The binder covers a stretch of an N-acetyltransferase from Micromonosporaceae that runs from the face of an exposed helix to a neighboring set of strands and loops. It is an 80-residue minibinder, with its first and third helices against that helix and its C-terminal tail reaching toward the strands.

Target sequence: MGHEDPVEVVDAAGFLAAGDELARLYAAVFGGPPWNEPPERAEAFRATLPGEAARPGFRAAFSRDGGGALAGFAYGFTTAEPFPSGRSYDEVRVALGAGTGELSGTFEVMELAVHPAARGGGHGRRLLAAVVGDRPAWLLTAEHAEGTVAFYDRLGWRRLGSANGILVYTAP

Starting design: GLTPEEFKEVAKQIFLKAIADPDVTDEDIENAKNEALETLEENFEEGSEDYEELKELTERMYEFFLDILKTRGLGAQMQL

In silico complex, binder last:
């Protein structure tokens, strides 16, 4: 087994203390292909973090490189019961119909991001494993994000359905 | 009165405050737009060049934050 950069599970306080670092990493990851998001998205992301960290079941994980720089992060929380409405949840409801009942009360991975310079080192796999643990879990990703889709497929996550350009995956 | 640049910052903060609530809805984003438009009307004369430019900007901000709601959680990026 080769030497790998460590992954650290962090609590809400530790997560929020890293807010500026998280926003910078978000911009580095999603500002380029295939996402090509404008920098204002990272600012909006930063603004959401306190609310996200306050959600029941919140769990986050960090990966850092040998110099201590944030190489990646993941976080999620428990999906509300009954299954929530609005935002991307409406698209999940279109994709799954009554199948959304399977997701309520389980862990949803909201973000998983690894710095482009750190790709290829297994960070995403370890972050996802750390944040999910052995819990039932699900996530969304964009169908057009081919590398991301292949990543989840390779890890054995199951496609539950799709609608309007999104894919719903559940943990194996 | 606000300068155009000060207005842009005020409008941005109104939308950021709305999106910060994890339970934000499309209606909340529309309410944020309406709050920004009220601030615009209080500080700029309707029909002026600044007013029309800033109104158009506010409508673009509205569409931007609505799109964020539609795509929230879709940013998960896999790594190899």

Every structure here is predicted, and every binding outcome is computed from those structures rather than measured. Swaps are always in the binder, and each variant is compared with the working design, the best one so far.

The first variant is Q77R/Q79K. In the tail, Q77 grazes target L112, V114 and T148, while Q79 lies loosely near target R119 and F151. The predicted effect is inconsequential, and the starting design stays. R77 forms salt bridges with target E37 and E111 and lies against F30 and W35. K79 sits near the like charge of target R119, which may offset that gain.

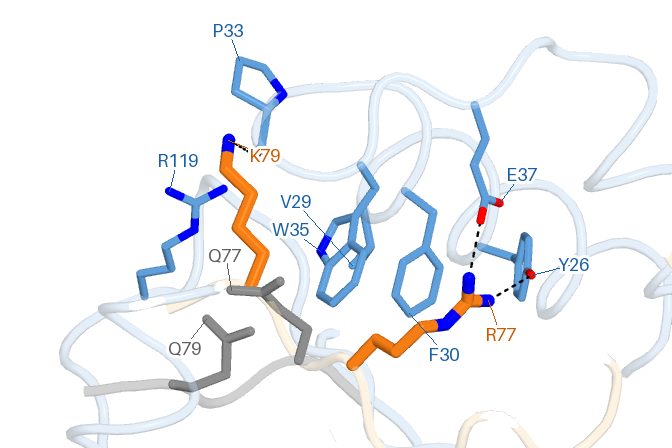
Q77R/Q79K near target F30, W35, E37 and R119, with old side chains gray, new ones orange and target residues blue. Throughout, dashed lines are the polar contacts of just the one model drawn; the text counts only contacts that most of the models share.

In P22R/R72Y/M78I, P22 starts against target G51 and R55, R72 pairs with target E52, and M78 touches target T148. Against the working design, predicted binding is equivalent. R22 takes up a salt bridge to target E52, Y72 hydrogen-bonds to the same glutamate, and I78 moves to target V29 and W35. The swaps seem to trade contacts for others of similar worth.

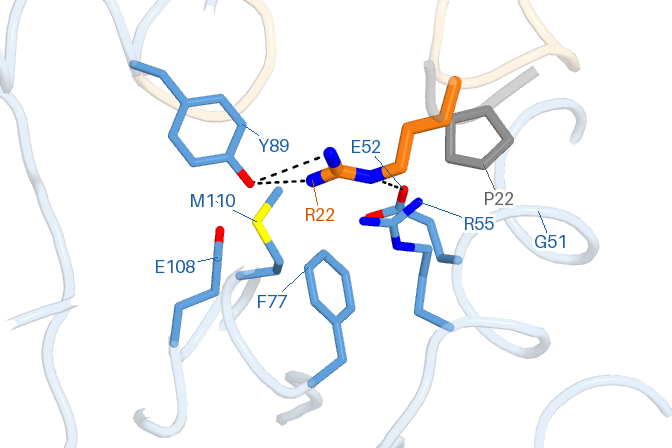
P22R with target G51, E52, R55 and Y89.

L69R/L74K/Q79D replaces L69, which brushes target R87 and S88, the loosely held Q79, and L74, which rests on target L140, T141 and I166. All told, the variant is predicted to bind about the same. R69 meets target G86, and D79 makes little contact. K74 still reaches target L140 and I166, probably because lysine's long hydrocarbon stem can stand in for leucine.

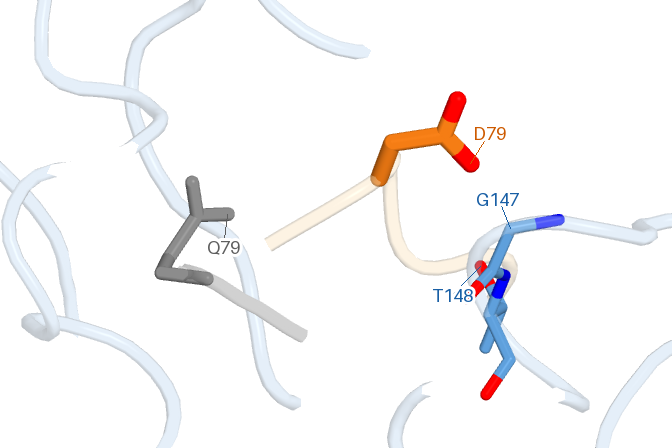
Q79D near target G147 and T148, with the old binder laid onto the new pose.

A20I/G73N/Q79R changes Q79 and two small residues: A20 in helix 1, close to target A47, T48 and G51, and G73, close to target M110, E111 and L140. Predicted binding goes down. The model cannot place this variant reliably, so its contacts are unknown, though crowding at either small residue is plausible.

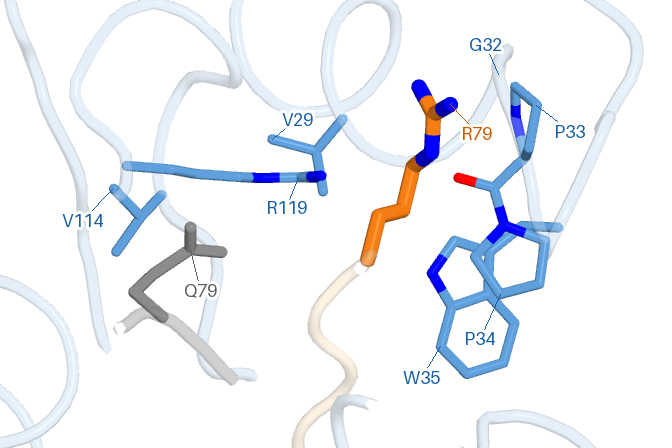
Q79R near target V29, W35 and R119, with the variant laid onto the earlier design's pose.

A20L/R72H enlarges the same alanine and replaces the arginine that touches target T48, E52 and S88. Here the swaps sharply lower predicted binding, again without a trustworthy structure. Since position 72 has accepted tyrosine, suspicion falls on bulk at 20, but neither swap is tested alone.

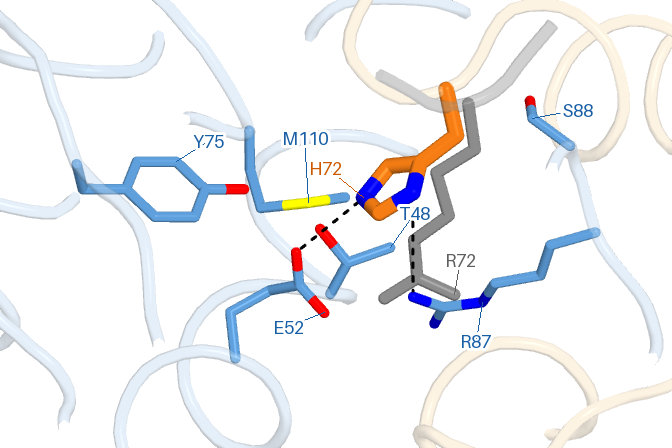
R72H with target T48, E52, R87 and S88.

Q77D/M78Y/Q79F replaces both lightly engaged glutamines and the methionine that lies on target T148. The computed difference is negligible. D77 hydrogen-bonds to the backbone of target V114, Y78 meets target W35 and A145, and F79 bonds through its backbone to target R119. The tail apparently accommodates quite different side chains without profiting from them.

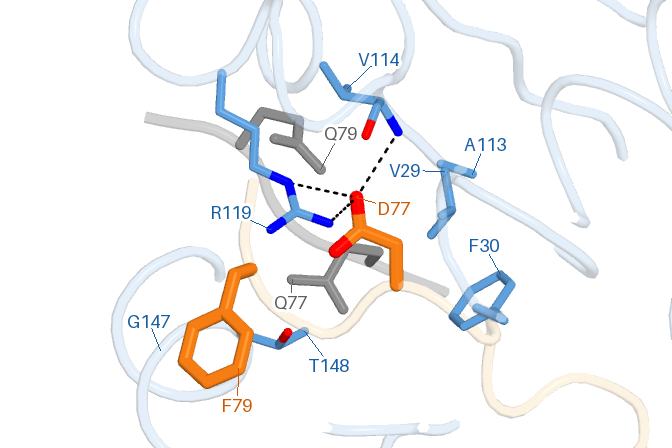
Q77D/Q79F with target A113, V114, R119 and T148.

P22L/L74E/L80A alters the proline beside target G51, the leucine on target L140 and I166, and the terminal leucine, which skims target R119, G120 and R154. Relative to the working design, predicted binding is weaker, and no dependable arrangement emerges. Glutamate, with a shorter stem than lysine, may bring its charge too near the nonpolar patch under position 74.

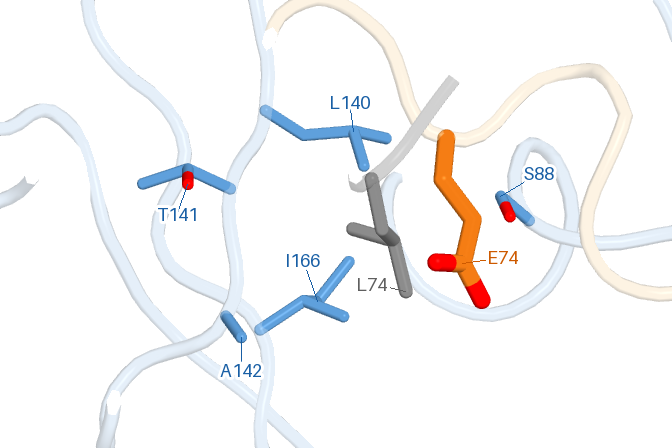
L74E with target L140, T141 and I166.

In L16I/Q77R/L80W, L16 starts against target E43 and A44, while Q77 and L80 have only glancing contacts. Overall, the variant is predicted to bind more strongly, and it becomes the working design. I16 keeps the same neighbors. R77 lies along target F30 and W35, hydrogen-bonds to Y26 and pairs with E37, and W80 covers target G147 and F151. Arginine suits a site that mixes aromatic rings with an acid, but it brought no net gain alongside Q79K, so the tryptophan's broad ring or the isoleucine may matter too.

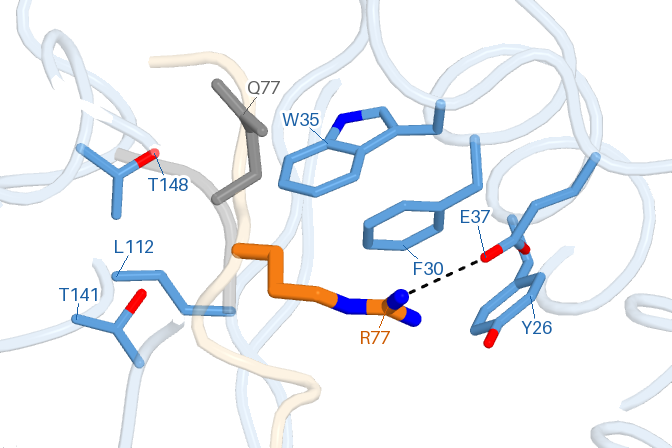
Q77R with target Y26, F30, W35 and E37.

F64L/Q79P replaces F64, which sits in helix 3 against target P38, E40 and R41, and Q79, which now touches target R119. Predicted binding goes up, and both swaps are carried forward. L64 retains the phenylalanine's partners. P79 nestles among target L112, T148, F151 and Y152 and makes a backbone hydrogen bond with G124, while binder M78 gains one with target V114. Proline probably both fills this nonpolar pocket and stiffens the tail, although L64 may share the credit.

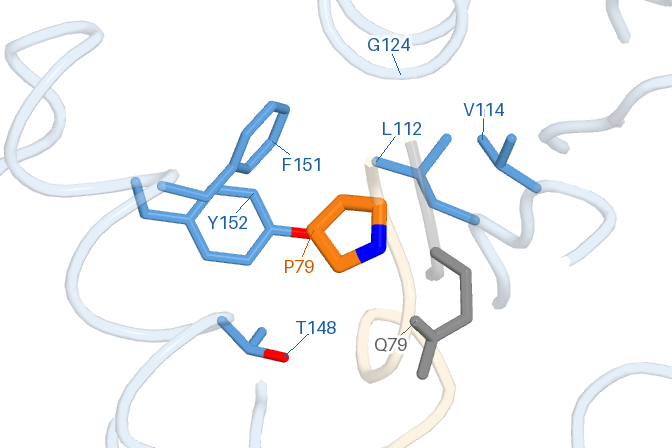
Q79P with target L112, G124, F151 and Y152, the old binder laid onto the new pose.

I16V/L74M shortens the isoleucine on target E43 and A44 and exchanges the leucine on target L140, T141 and I166. Here the pair lowers predicted binding. V16 only just reaches the target helix, and M74 gives up target T141 for A142. Lost packing at 16 is a likely cause, though methionine may also fit less well.

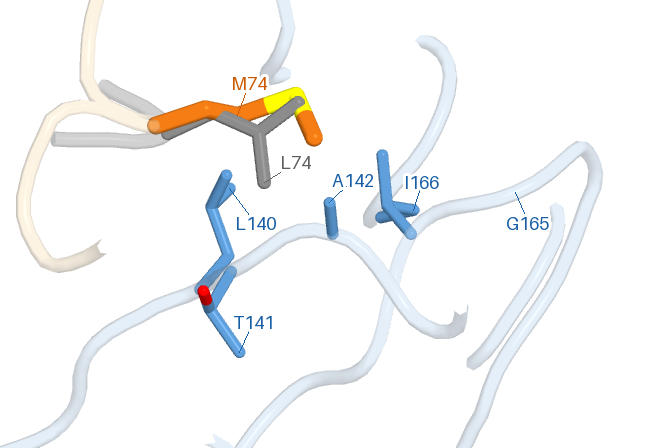
L74M with target L140, T141, A142 and I166.

I19T/D26S/P79R changes I19, which touches target A44, D26, which has no lasting target contact, and the pocket-filling P79. The computed effect is strongly detrimental. T19 pulls back from the target helix, S26 stays uninvolved, and R79 leaves the pocket for target F30 and W35. Binder R72 also loses its salt bridge to target E52. Giving up nonpolar packing at both 19 and 79 probably explains the drop.

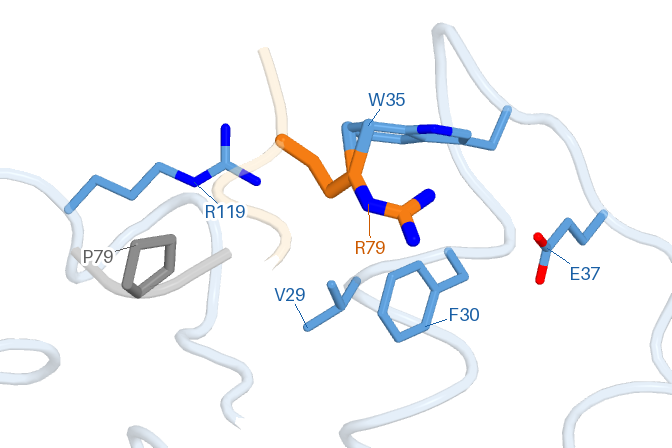
P79R near target F30 and W35, with the old binder laid onto the new pose.

K12P/L64Q/L74F replaces K12, which pairs with target E43, and the leucines on target P38 and L140. Next to the working design, predicted binding is far weaker, and the complex cannot be modelled with confidence. Proline could disrupt helix 1, glutamine makes a packing position polar, and phenylalanine may be too large, but these effects cannot be separated.

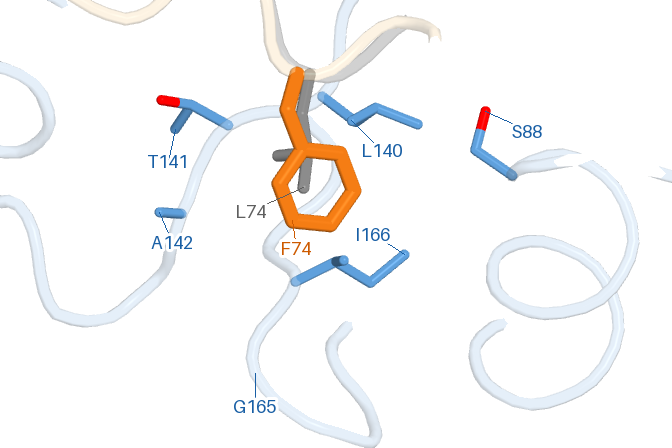
L74F with target L140, T141, A142 and I166.

L64R/L74E puts charges in place of those two leucines, one on target P38, E40 and R41, the other on target L140, T141 and I166. Taken together, the swaps are predicted to weaken binding greatly. R64 gains a salt bridge to target E40 but loses R41, and E74 keeps only target I166. The new ion pair apparently cannot repay the lost packing.

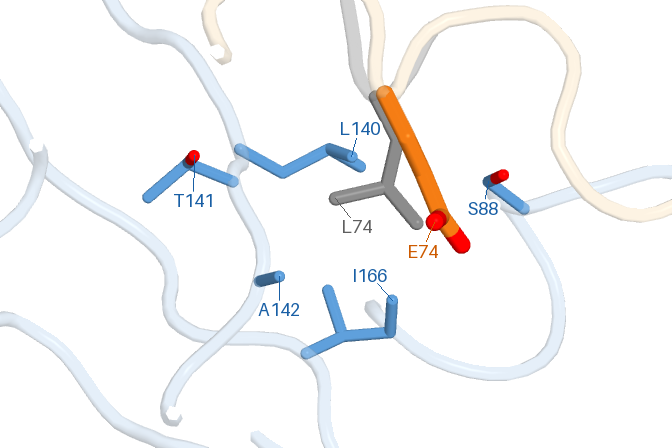
L74E beside target S88, L140, T141 and I166.

In D23N/M61F/R72Q, neither D23 nor M61 holds a consistent target contact, while R72 pairs with target E52 and bonds through its backbone to S88. Predicted binding rises, and all three swaps enter the working design. N23 remains out of contact, F61 reaches target E40 from helix 3, and Q72 keeps the backbone bond. The salt bridge is evidently dispensable. The added aromatic surface may help, but the contacts do not fully explain the gain.

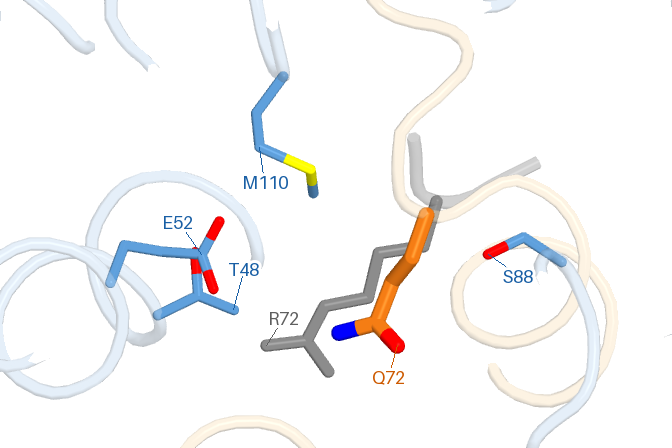
R72Q with target T48, E52 and S88.

D67S/G73Y/L74V replaces the aspartate paired with target R41, the glycine skimming target V109, M110 and L140, and the adjacent leucine on target L140 and I166. Here predicted binding falls steeply. S67 loses the salt bridge, and V74 no longer reaches target I166. Y73 meets target S88, Y89 and M110, but binder G75 loses its backbone bond to target L112, suggesting that the ring displaces the tail.

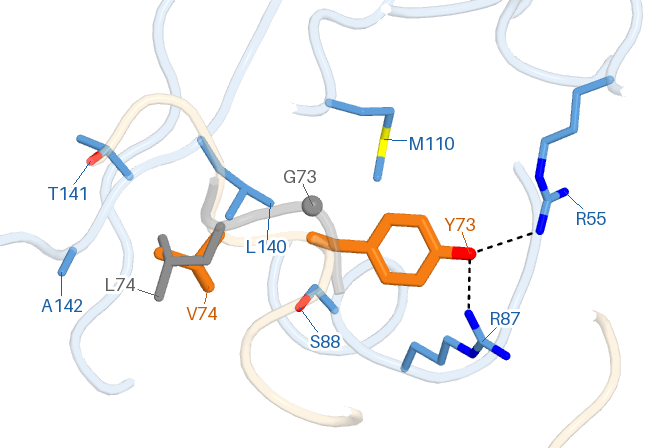
G73Y/L74V with target S88, M110, L140 and T141.

T71E/G73F/W80Q alters T71, which grazes target R41, the same glycine, and W80, which covers target R119, G147, T148 and F151. The predicted effect is severely detrimental. E71 merely takes over the salt bridge to target R41 from D67, and Q80 has only a backbone bond to target R119. F73 finds new neighbors, including target W138, but binder G75 loses its backbone bond to target M110. A displaced tail and the missing tryptophan ring are both likely costs.

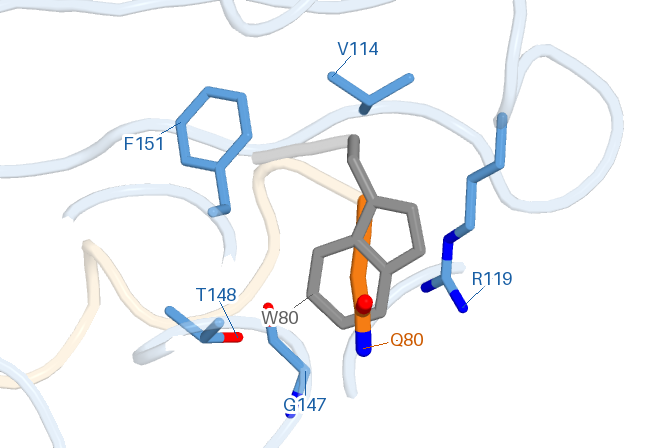
W80Q with target R119, G147, T148 and F151.

The best design overall carries L16I/D23N/M61F/F64L/R72Q/Q77R/Q79P/L80W. It is predicted to bind far better than the starting design, with a confidently modelled interface.

Final design: GLTPEEFKEVAKQIFIKAIADPNVTDEDIENAKNEALETLEENFEEGSEDYEELKELTERFYELFLDILKTQGLGARMPW

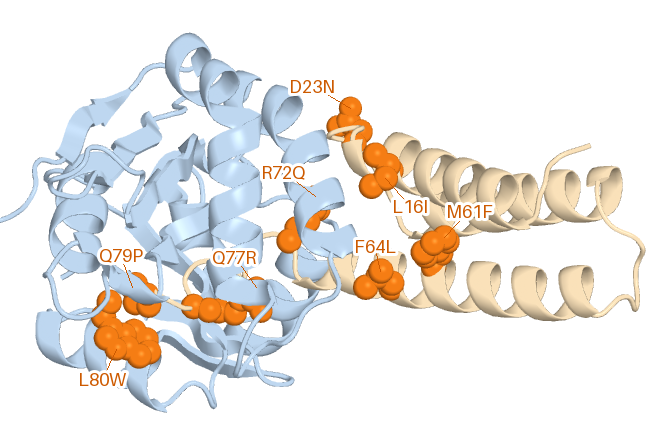
The whole final complex, with the target pale blue, the binder pale orange and side chains that differ from the start as orange spheres.

Along the target helix, the predictions favor nonpolar binder side chains: I16 and I19 around target A44, a small A20 against target A47, and F61, L64 and I68 around target E40 and R41. Binder K12 and D67 complement the charges of target E43 and R41.

In the tail, they favor glycine at 73, leucine at 74 on target L140 and I166, and a backbone free to hydrogen-bond with target M110, L112 and V114. Beyond that, they favor arginine at 77 by target F30, W35 and E37, proline at 79 in the pocket of target L112, F151 and Y152, and tryptophan at 80 over target G147 and F151.

The predictions argue against bulk at 20 or 73, smaller side chains at 16 or 19, polar ones at 64, glutamate at 74, and trading packing for an extra salt bridge. Because every variant combines swaps, these preferences are inferred from patterns rather than established residue by residue.